A minibinder against an ArsR family transcriptional regulator from Gordonia: mutation notes

Target, ArsR family transcriptional regulator: MRDRTRPTAGLAARLADTIGPLRRALLRSARAADDLPDIPDAQVEVLRILITGHRRTERTPSEIASHLRLARPTVSNLLGQMVRAGLVQRAAPDTDDKRRAPVVPTERAVELLTRFDAASEAVLRRALTDFTASELSSLESSLDLLDKLSDSLVERLE
Starting binder, 87 residues: MNEDARDILRYLLSRAAEIFAEILENPDDPRYVKYKMEALGIYLKLLVKYYAKYYGGDGEFPDSLRSVARYYLASFRRRFRRFLRRR

In silico complex, binder last:
Amino acid sequence: MRDRTRPTAGLAARLADTIGPLRRALLRSARAADDLPDIPDAQVEVLRILITGHRRTERTPSEIASHLRLARPTVSNLLGQMVRAGLVQRAAPDTDDKRRAPVVPTERAVELLTRFDAASEAVLRRALTDFTASELSSLESSLDLLDKLSDSLVERLE
Amino acid sequence: MNEDARDILRYLLSRAAEIFAEILENPDDPRYVKYKMEALGIYLKLLVKYYAKYYGGDGEFPDSLRSVARYYLASFRRRFRRFLRRR
Repeated sequence: MRDRTRPTAGLAARLADTIGPLRRALLRSARAADDLPDIPDAQVEVLRILITGHRRTERTPSEIASHLRLARPTVSNLLGQMVRAGLVQRAAPDTDDKRRAPVVPTERAVELLTRFDAASEAVLRRALTDFTASELSSLESSLDLLDKLSDSLVERLE
Repeated sequence: MNEDARDILRYLLSRAAEIFAEILENPDDPRYVKYKMEALGIYLKLLVKYYAKYYGGDGEFPDSLRSVARYYLASFRRRFRRFLRRR
């Protein structure tokens, strides 16, 4: 019998227990589908901010550090690794201070993330063929709520 | 054959349409719009690359890709009309 006086407690625990294993299963399945390079998670997170993020103006090292809640030296080192790997570059500066220049993804980085995300979508699409129309509708509605939760979590970090 | 190629083209179409819709929802922030326009350009370039790569092969342009393109064009037209009405 669920405790109706605390409706968020059970849900929060369930969300925490579900998201990690689901993500790991998807990544394992998508990786098996192609010879994609194994990009470190921190670098993928930066690319998500730059390429697929819904957050505005997070393109300078300071903005990236703020979003990720990382110290500036840590972000500087991370971005240096990504420049050397051909995943990002500094845009032509509007000022003489190159350290303030926006960080932009390279076409190679977008292509790599595209291949990974396309494989991930394909794995998900095949798995979802086992779902009824009603289950798909419910899942779609729940995704709107997960977007809201994600936005709330991001706002609390600021 | 080219399930992976279809999946890549499907993803690229989806992302391009989504970025364009995002620009329309917040057109007055020049820095945001510039950022999104640059991203859109990369996705369109990749779309051309992968479409050209698969254009001449057997069963090259699948019906499912055409259906995806129609879906996103229709979705875009609906969002664009609503955007103009709302101002």

Both the structures and the outcomes below are computed: each call of tighter or weaker binding comes from scoring a predicted complex, and nothing here was measured.

ArsR family proteins are typically DNA-binding repressors with a winged-helix fold. The site on this one is a mixed surface. The target's V104, P105, V110, A118 and A122 offer greasy contact area. Around them sit acids (E107, E111, D117, E121) and bases (R55, R56, R59, R125), and the stretch from L50 to H54 exposes backbone that can hydrogen-bond.

The starting binder met this surface with two helices. On helix 1, D7 formed a salt bridge with the target's R125, while Y11 and L12 packed on T114. R10 sat near R125, two positive charges close together. On helix 2, E38 paired with R59, K45 with E107 and K49 with E111. I42, Y43 and L46 covered V110, and Y50 packed on E111 and hydrogen-bonded to it. Each trial below changed the working design, meaning the best design up to that point.

Trial 1. The mutations were R31E and E38Y, both on helix 2. The pair was predicted to bind more tightly and was carried forward. R31 had no steady contact, and E31 came near the target's D94, a like charge. E38 gave up its salt bridge with R59. In its place, Y38 packed on V104 and P105 and hydrogen-bonded to Q89 and to the backbone of P105. A tyrosine probably suits this greasy patch better than a charged side chain, though the two mutations were not separated.

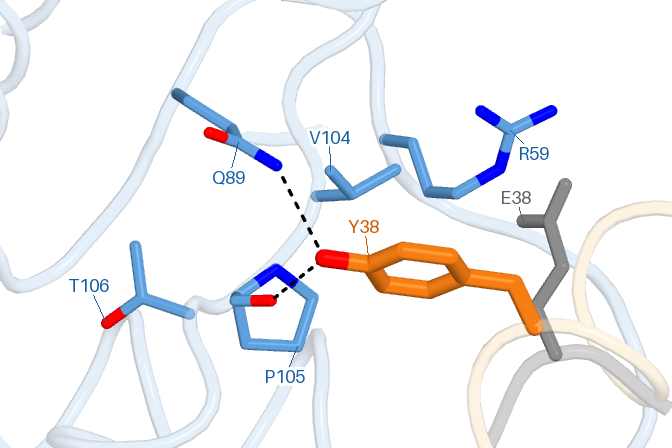
E38Y, with the old side chain in gray, the new one in orange and the target's R59, Q89, V104, P105 and T106 in blue. Dashes in these pictures mark polar contacts in a single prediction; some don't hold up in repeat predictions, and the text doesn't count them.

Trial 2. E3D and Y50K were tried next, and predicted affinity fell sharply, so the working design stayed as it was. E3, on helix 1, had no steady contact to lose. Y50, on helix 2, had packed on the target's E111 and hydrogen-bonded to it. The model found no reliable placement for the new pair, so no replacement contacts can be read. Lysine could in principle attract E111, but it lacks tyrosine's aromatic ring, which may have mattered.

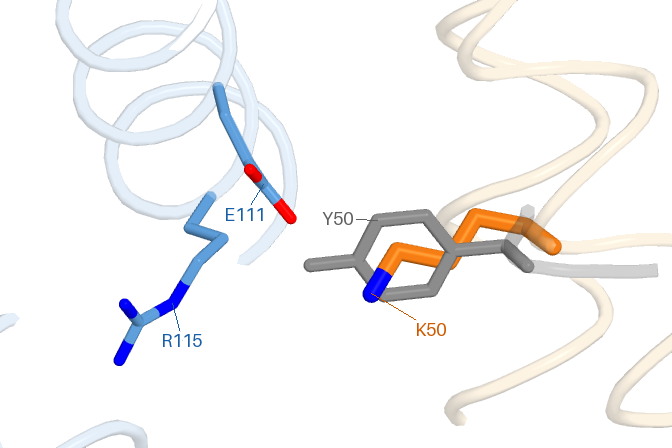
Y50K, shown with the target's E111 and R115.

Trial 3. This trial combined Y32W and Y38E, which were predicted to bind more weakly than the working design and were dropped. W32 kept to the same loop, touching the target's H54 and R55 but no longer R56 or T57. E38 only grazed R59, and the packing on V104 and P105 and the hydrogen bonds of Y38 were gone. K45 also lost its packing on E107. A charged side chain is likely a poor cover for V104 and P105, but the share owed to Y32W is unknown.

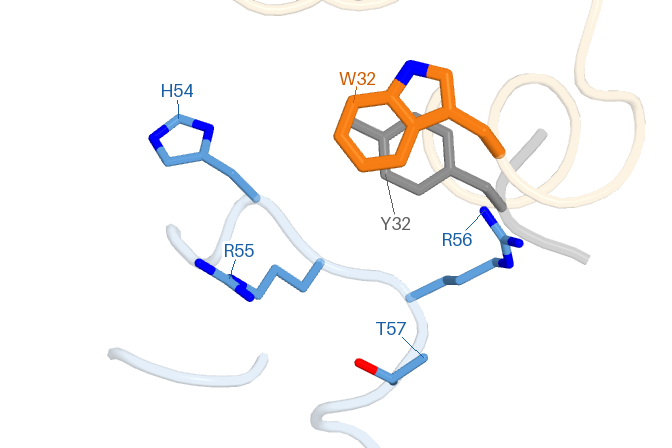
Y32W, shown with the target's H54, R55, R56 and T57.

Trial 4. L46Y and Y50K, both on helix 2, were predicted to destabilize the complex badly, and neither was kept. L46 had packed on the target's E107, V110 and E111, next to Y50 on E111. With both changed, the binder had no dependable predicted position. Swapping leucine for a bulkier, more polar tyrosine may have disturbed the fit over V110, yet Y50K had also been present in the failed trial 2, so the blame cannot be divided.

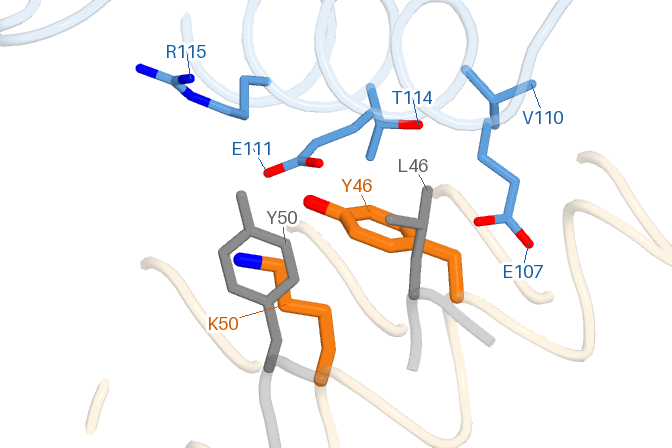
L46Y and Y50K, shown with the target's E107, V110, E111, T114 and R115.

Trial 5. S14R on helix 1 and F83R in a loop were predicted to be beneficial together, and both entered the working design. S14 had touched nothing steadily, whereas R14 formed a salt bridge with the target's E121. Position 83 had no steady target contact before or after. The new pairing of opposite charges is the likeliest reason for the gain, although F83R was never tested alone.

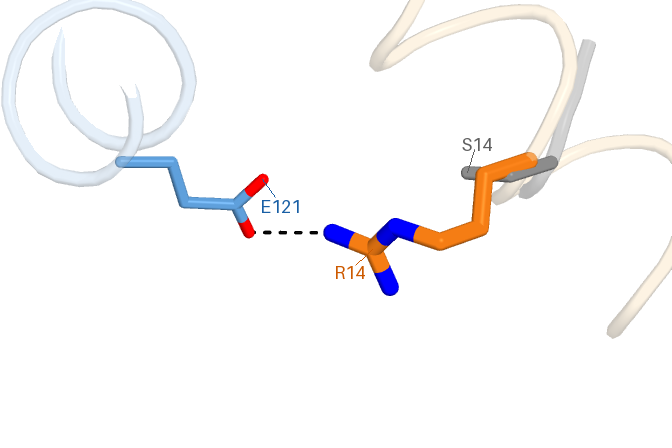
S14R, shown with the target's E121.

Trial 6. With E22R and I42V, predicted affinity was lower, and the working design was left alone. E22, on helix 1, had only brushed the target's H54; R22 packed on it and hydrogen-bonded to it. V42 still packed on E107 and V110. Elsewhere, R15 lost its hydrogen bond to the backbone of I51 and came near R48, a like charge, and Y35 lost its hydrogen bond to the backbone of L50. Those losses may outweigh what R22 gained.

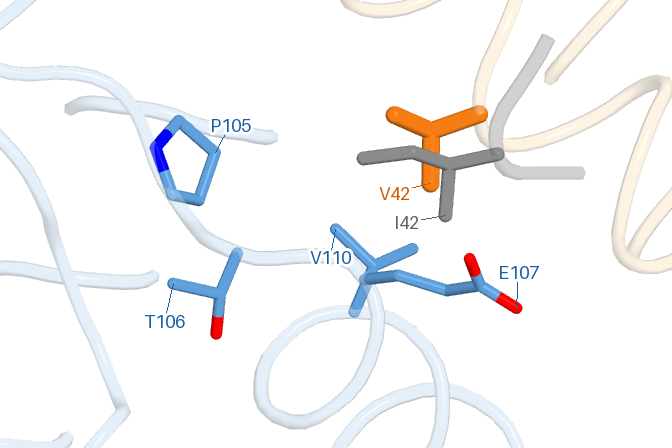
I42V, shown with the target's P105, T106, E107 and V110.

Trial 7. L12N, E31Q and I42S went in together and were predicted to bind far more weakly, so all three were discarded. L12 had packed on the target's T114 and I42 on E107 and V110, while E31 had scarcely reached R59. No trustworthy pose emerged for the variant. Two greasy side chains had become small polar ones, which probably cost buried contact on both helices.

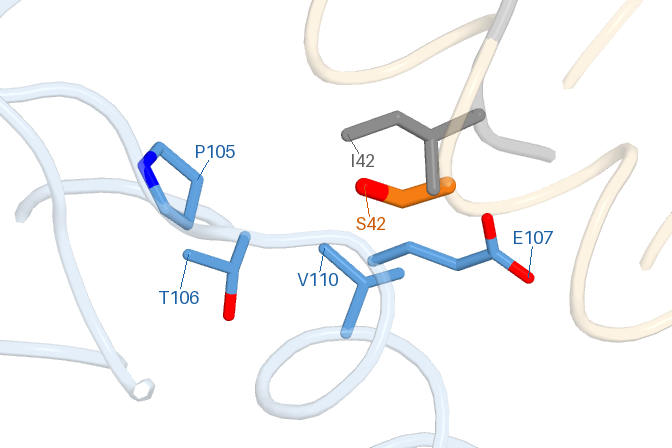
I42S, laid onto the earlier design's pose, with the target's P105, T106, E107 and V110.

Trial 8. D7N, K49E and Y50W were predicted to be deleterious as a set and were not carried forward. N7 packed on the target's A122 and kept a hydrogen bond to R125, but not the salt bridge D7 had made. K49 had paired with E111; E49 instead sat near E107, negative beside negative. W50 hardly met E111, where Y50 had packed and hydrogen-bonded. Weaker charge pairing is a reasonable explanation, with no way to rank the three.

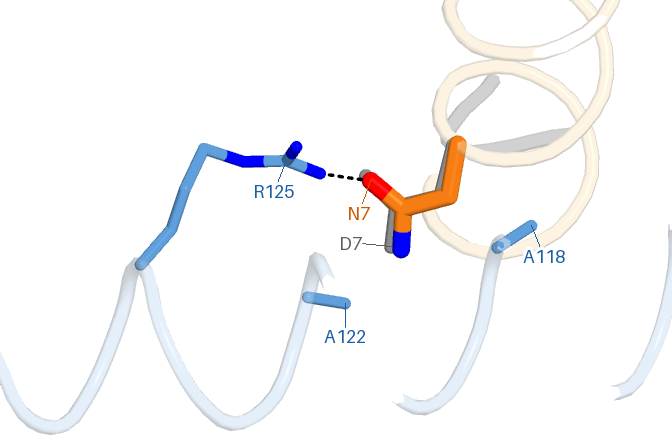
D7N, shown with the target's A118, A122 and R125.

Trial 9. Y35L and Y43G, both on helix 2, were predicted to destabilize the complex severely, and the working design did not change. Y35 had hydrogen-bonded to the backbone of the target's L50 and packed on T57, R59, V104 and P105; L35 kept only P105. Y43 had packed on V110, and G43 had no side chain to do so. The whole pose shifted, and Y11 and L12 on helix 1 lost T114. Losing two aromatic anchors at once likely loosened the binder's seat.

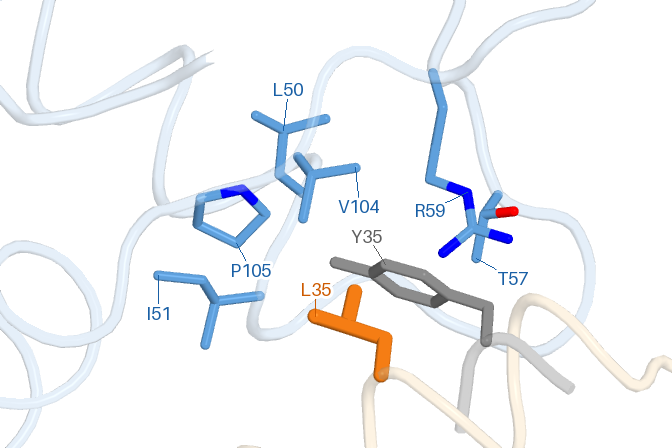
Y35L, shown with the target's L50, I51, T57, R59, V104 and P105.

Trial 10. R10P and Y38W came next, and predicted affinity dropped a long way; neither mutation was kept. P10 removed the like charge near the target's R125 but made no steady contact. W38 packed on V104 and P105 without the hydrogen bond Y38 had made to the backbone of P105. I8 gained packing on T114, R115 and A118, while R15 lost the backbone of I51. Proline tends to break helices, so R10P is a plausible culprit, but W38 was not tested separately.

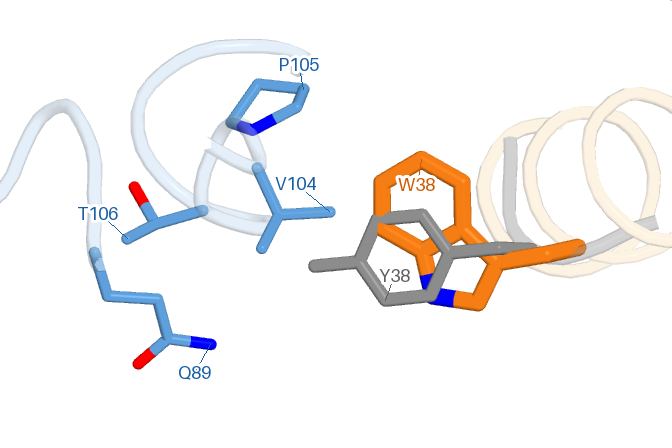
Y38W, shown with the target's Q89, V104, P105 and T106.

Trial 11. D7I, L12I and E22D, all on helix 1, were predicted to stabilize the complex, and they became part of the working design. D7 lost its salt bridge with the target's R125, but I7 packed on A118, E121, A122 and R125. I12 stayed on T114, and D22 still only skimmed H54. I8 now packed on T114, R115 and A118, while R14 let go of E121. Greasy contact around A118 and A122 seems to have been worth more than the lost charge pairs, though the three mutations arrived together.

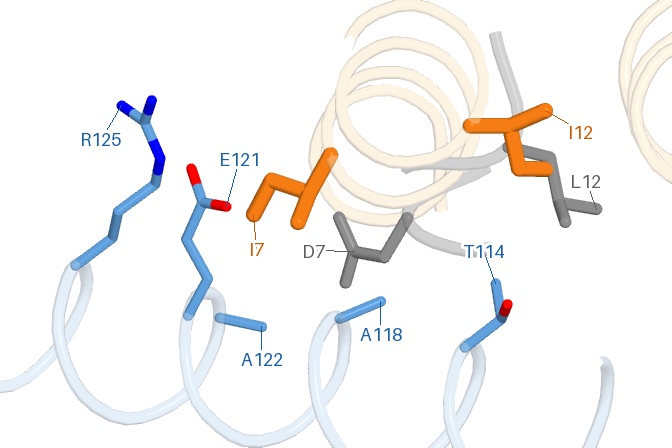
D7I and L12I, shown with the target's T114, A118, E121, A122 and R125.

Trial 12. A16M and E18L, on helix 1, were predicted to be neutral, and the working design was retained. Neither position had a steady contact with the target, before or after. R14 regained its salt bridge with E121, yet that brought no predicted gain. Side chains this far from the target would be expected to matter little to binding.

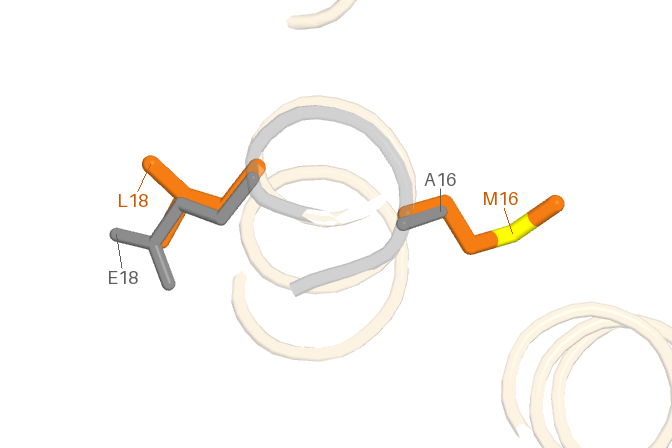
A16M and E18L, with no target residue close enough to be drawn.

Trial 13. R10Q, K49V and Y50E were predicted to bind far more weakly, and all were rejected. Q10 no longer crowded the target's R125 but gained nothing steady. V49 lost the salt bridge with E111, and E50 lost the packing and hydrogen bond Y50 had made to the same residue. I7 also came off E121, although R14 paired with it again. Removing a positive charge and adding a negative one near E111 probably hurt.

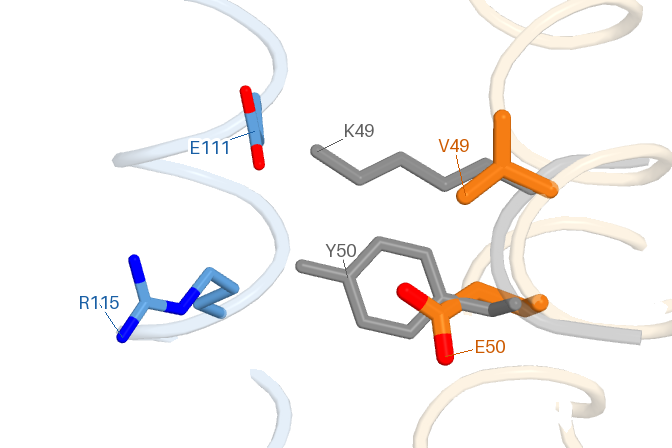
Y50E and K49V, shown with the target's E111 and R115.

Trial 14. For I12T, D22E and I42V, predicted affinity was much lower, and the working design stood. T12 scarcely touched the target's T114, E22 grazed G53 and H54, and V42 still packed on E107 and V110. I8 lost T114 and R115, and Y32 lost its hydrogen bond to the backbone of H54. Threonine is smaller and more polar than isoleucine, which may have weakened the helix 1 contact, but the contacts alone do not clearly account for so large a drop.

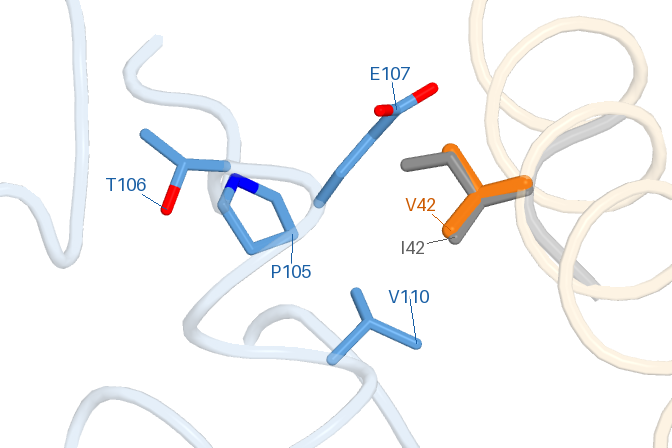
I42V, shown with the target's P105, T106, E107 and V110.

Trial 15. I8V, D29L and K45H together were predicted to be strongly deleterious and were set aside. I8 had packed on the target's T114, R115 and A118. D29, in a loop, had held a salt bridge with R56, and K45 had barely reached E107. The variant had no well-defined predicted pose. Leucine cannot replace the charge pairing of D29, a likely part of the loss, while the effect of trimming I8 to valine remains unresolved.

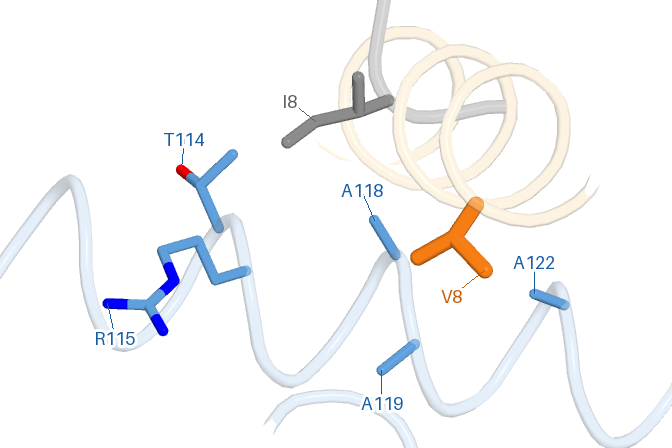
I8V, laid onto the earlier design's pose, with the target's T114, R115, A118, A119 and A122.

Trial 16. I12F and R87K were predicted to bind more weakly, so I12 and R87 remained. F12 still packed on the target's T114, and position 87 made no steady contact either way. Around F12, I8 and Y11 both lost T114, and Y11 exchanged its hydrogen bond to D117 for one to E121. R10 gained a salt bridge with E121. The larger aromatic ring may have crowded its neighbors out of place.

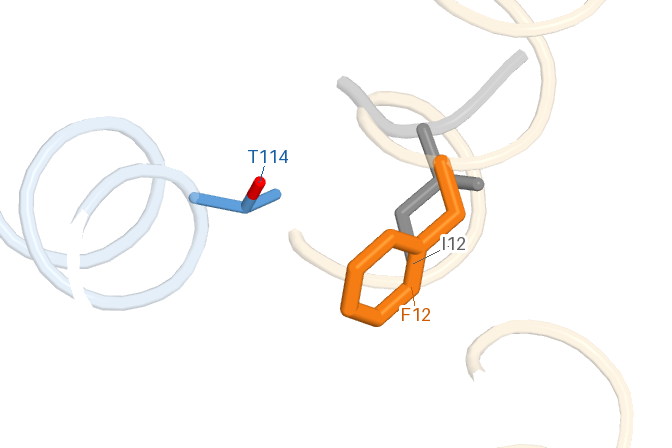
I12F, shown with the target's T114.

Trial 17. D4E on helix 1 and A52K on helix 2 left predicted affinity essentially level, and neither was adopted. D4 had just touched the target's A122; E4 moved near D34, a like charge. K52 made no steady contact, as A52 had made none. R6 came close to R125, again like beside like. These are small changes at the edge of the interface, in keeping with the flat result.

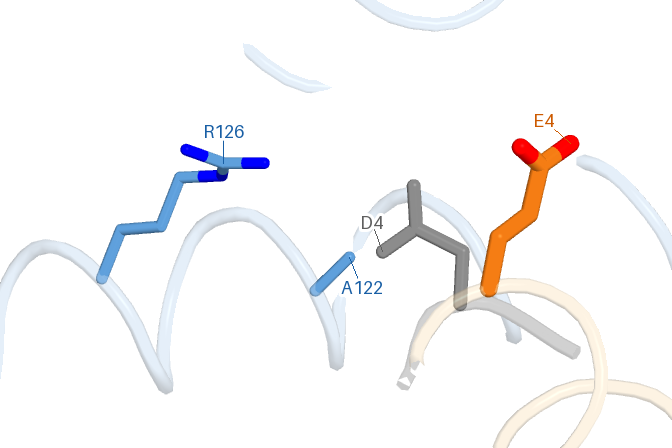
D4E, shown with the target's A122 and R126.

Trial 18. E31S and R86W were predicted to be neutral, and the working design was unchanged. S31 hydrogen-bonded to the target's R59, which E31 had only grazed, and W86 touched nothing steadily, like R86 before it. E3 packed on R125, and R10 left R125 to pair with E121. Several contacts looked improved, so they do not explain why the prediction failed to rise.

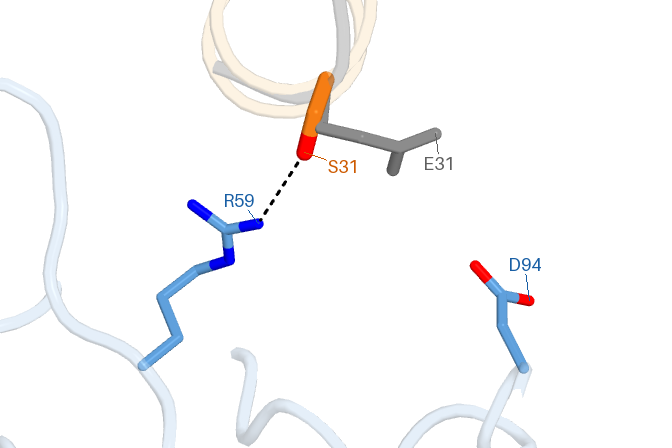
E31S, shown with the target's R59 and D94.

The overall best was the design carried out of trial 11. It holds R31E, E38Y, S14R, F83R, D7I, L12I and E22D, and its predicted affinity is far higher than that of the starting binder.

Final design: MNEDARIILRYILRRAAEIFADILENPDDPEYVKYKMYALGIYLKLLVKYYAKYYGGDGEFPDSLRSVARYYLASFRRRFRRRLRRR

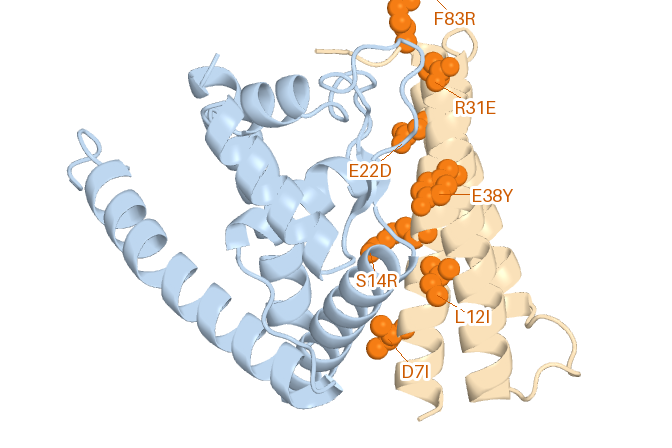
The whole final complex, with the target in pale blue, the binder in pale orange and the side chains that differ from the start as orange spheres.

What this target wants from a binder

On helix 1, the predictions favor greasy side chains of medium size at positions 7, 8 and 12, facing the target's T114, A118 and A122. Isoleucine served at all three. Asparagine and threonine at 12 appeared only in designs that fell far behind, and phenylalanine there in one that was plainly weaker. Y11 adds packing on T114 and a hydrogen bond to D117.

On helix 2, they favor tyrosine at 38, over V104 and P105; glutamate and tryptophan there both came in weaker designs, each with a companion mutation. Y35 and Y43 look important, but were tested only together. Isoleucine at 42 and leucine at 46 cover V110, and every design that altered either one lost ground.

Near E111, the favored pair is a lysine at 49 and a tyrosine at 50. Lysine, tryptophan and glutamate at 50 all appeared in losing designs, never alone. D29 is worth keeping opposite R56. An arginine at 14 can reach E121, but that salt bridge came and went without a steady effect.

What to avoid, on these predictions, is a polar side chain where the surface is greasy, a negative charge facing E107 or E111, and a proline within helix 1. R10 remains an open question: it sits near R125, yet neither replacement was tested alone. Positions without target contact, such as 16, 18, 52 and 86, gave little in either direction.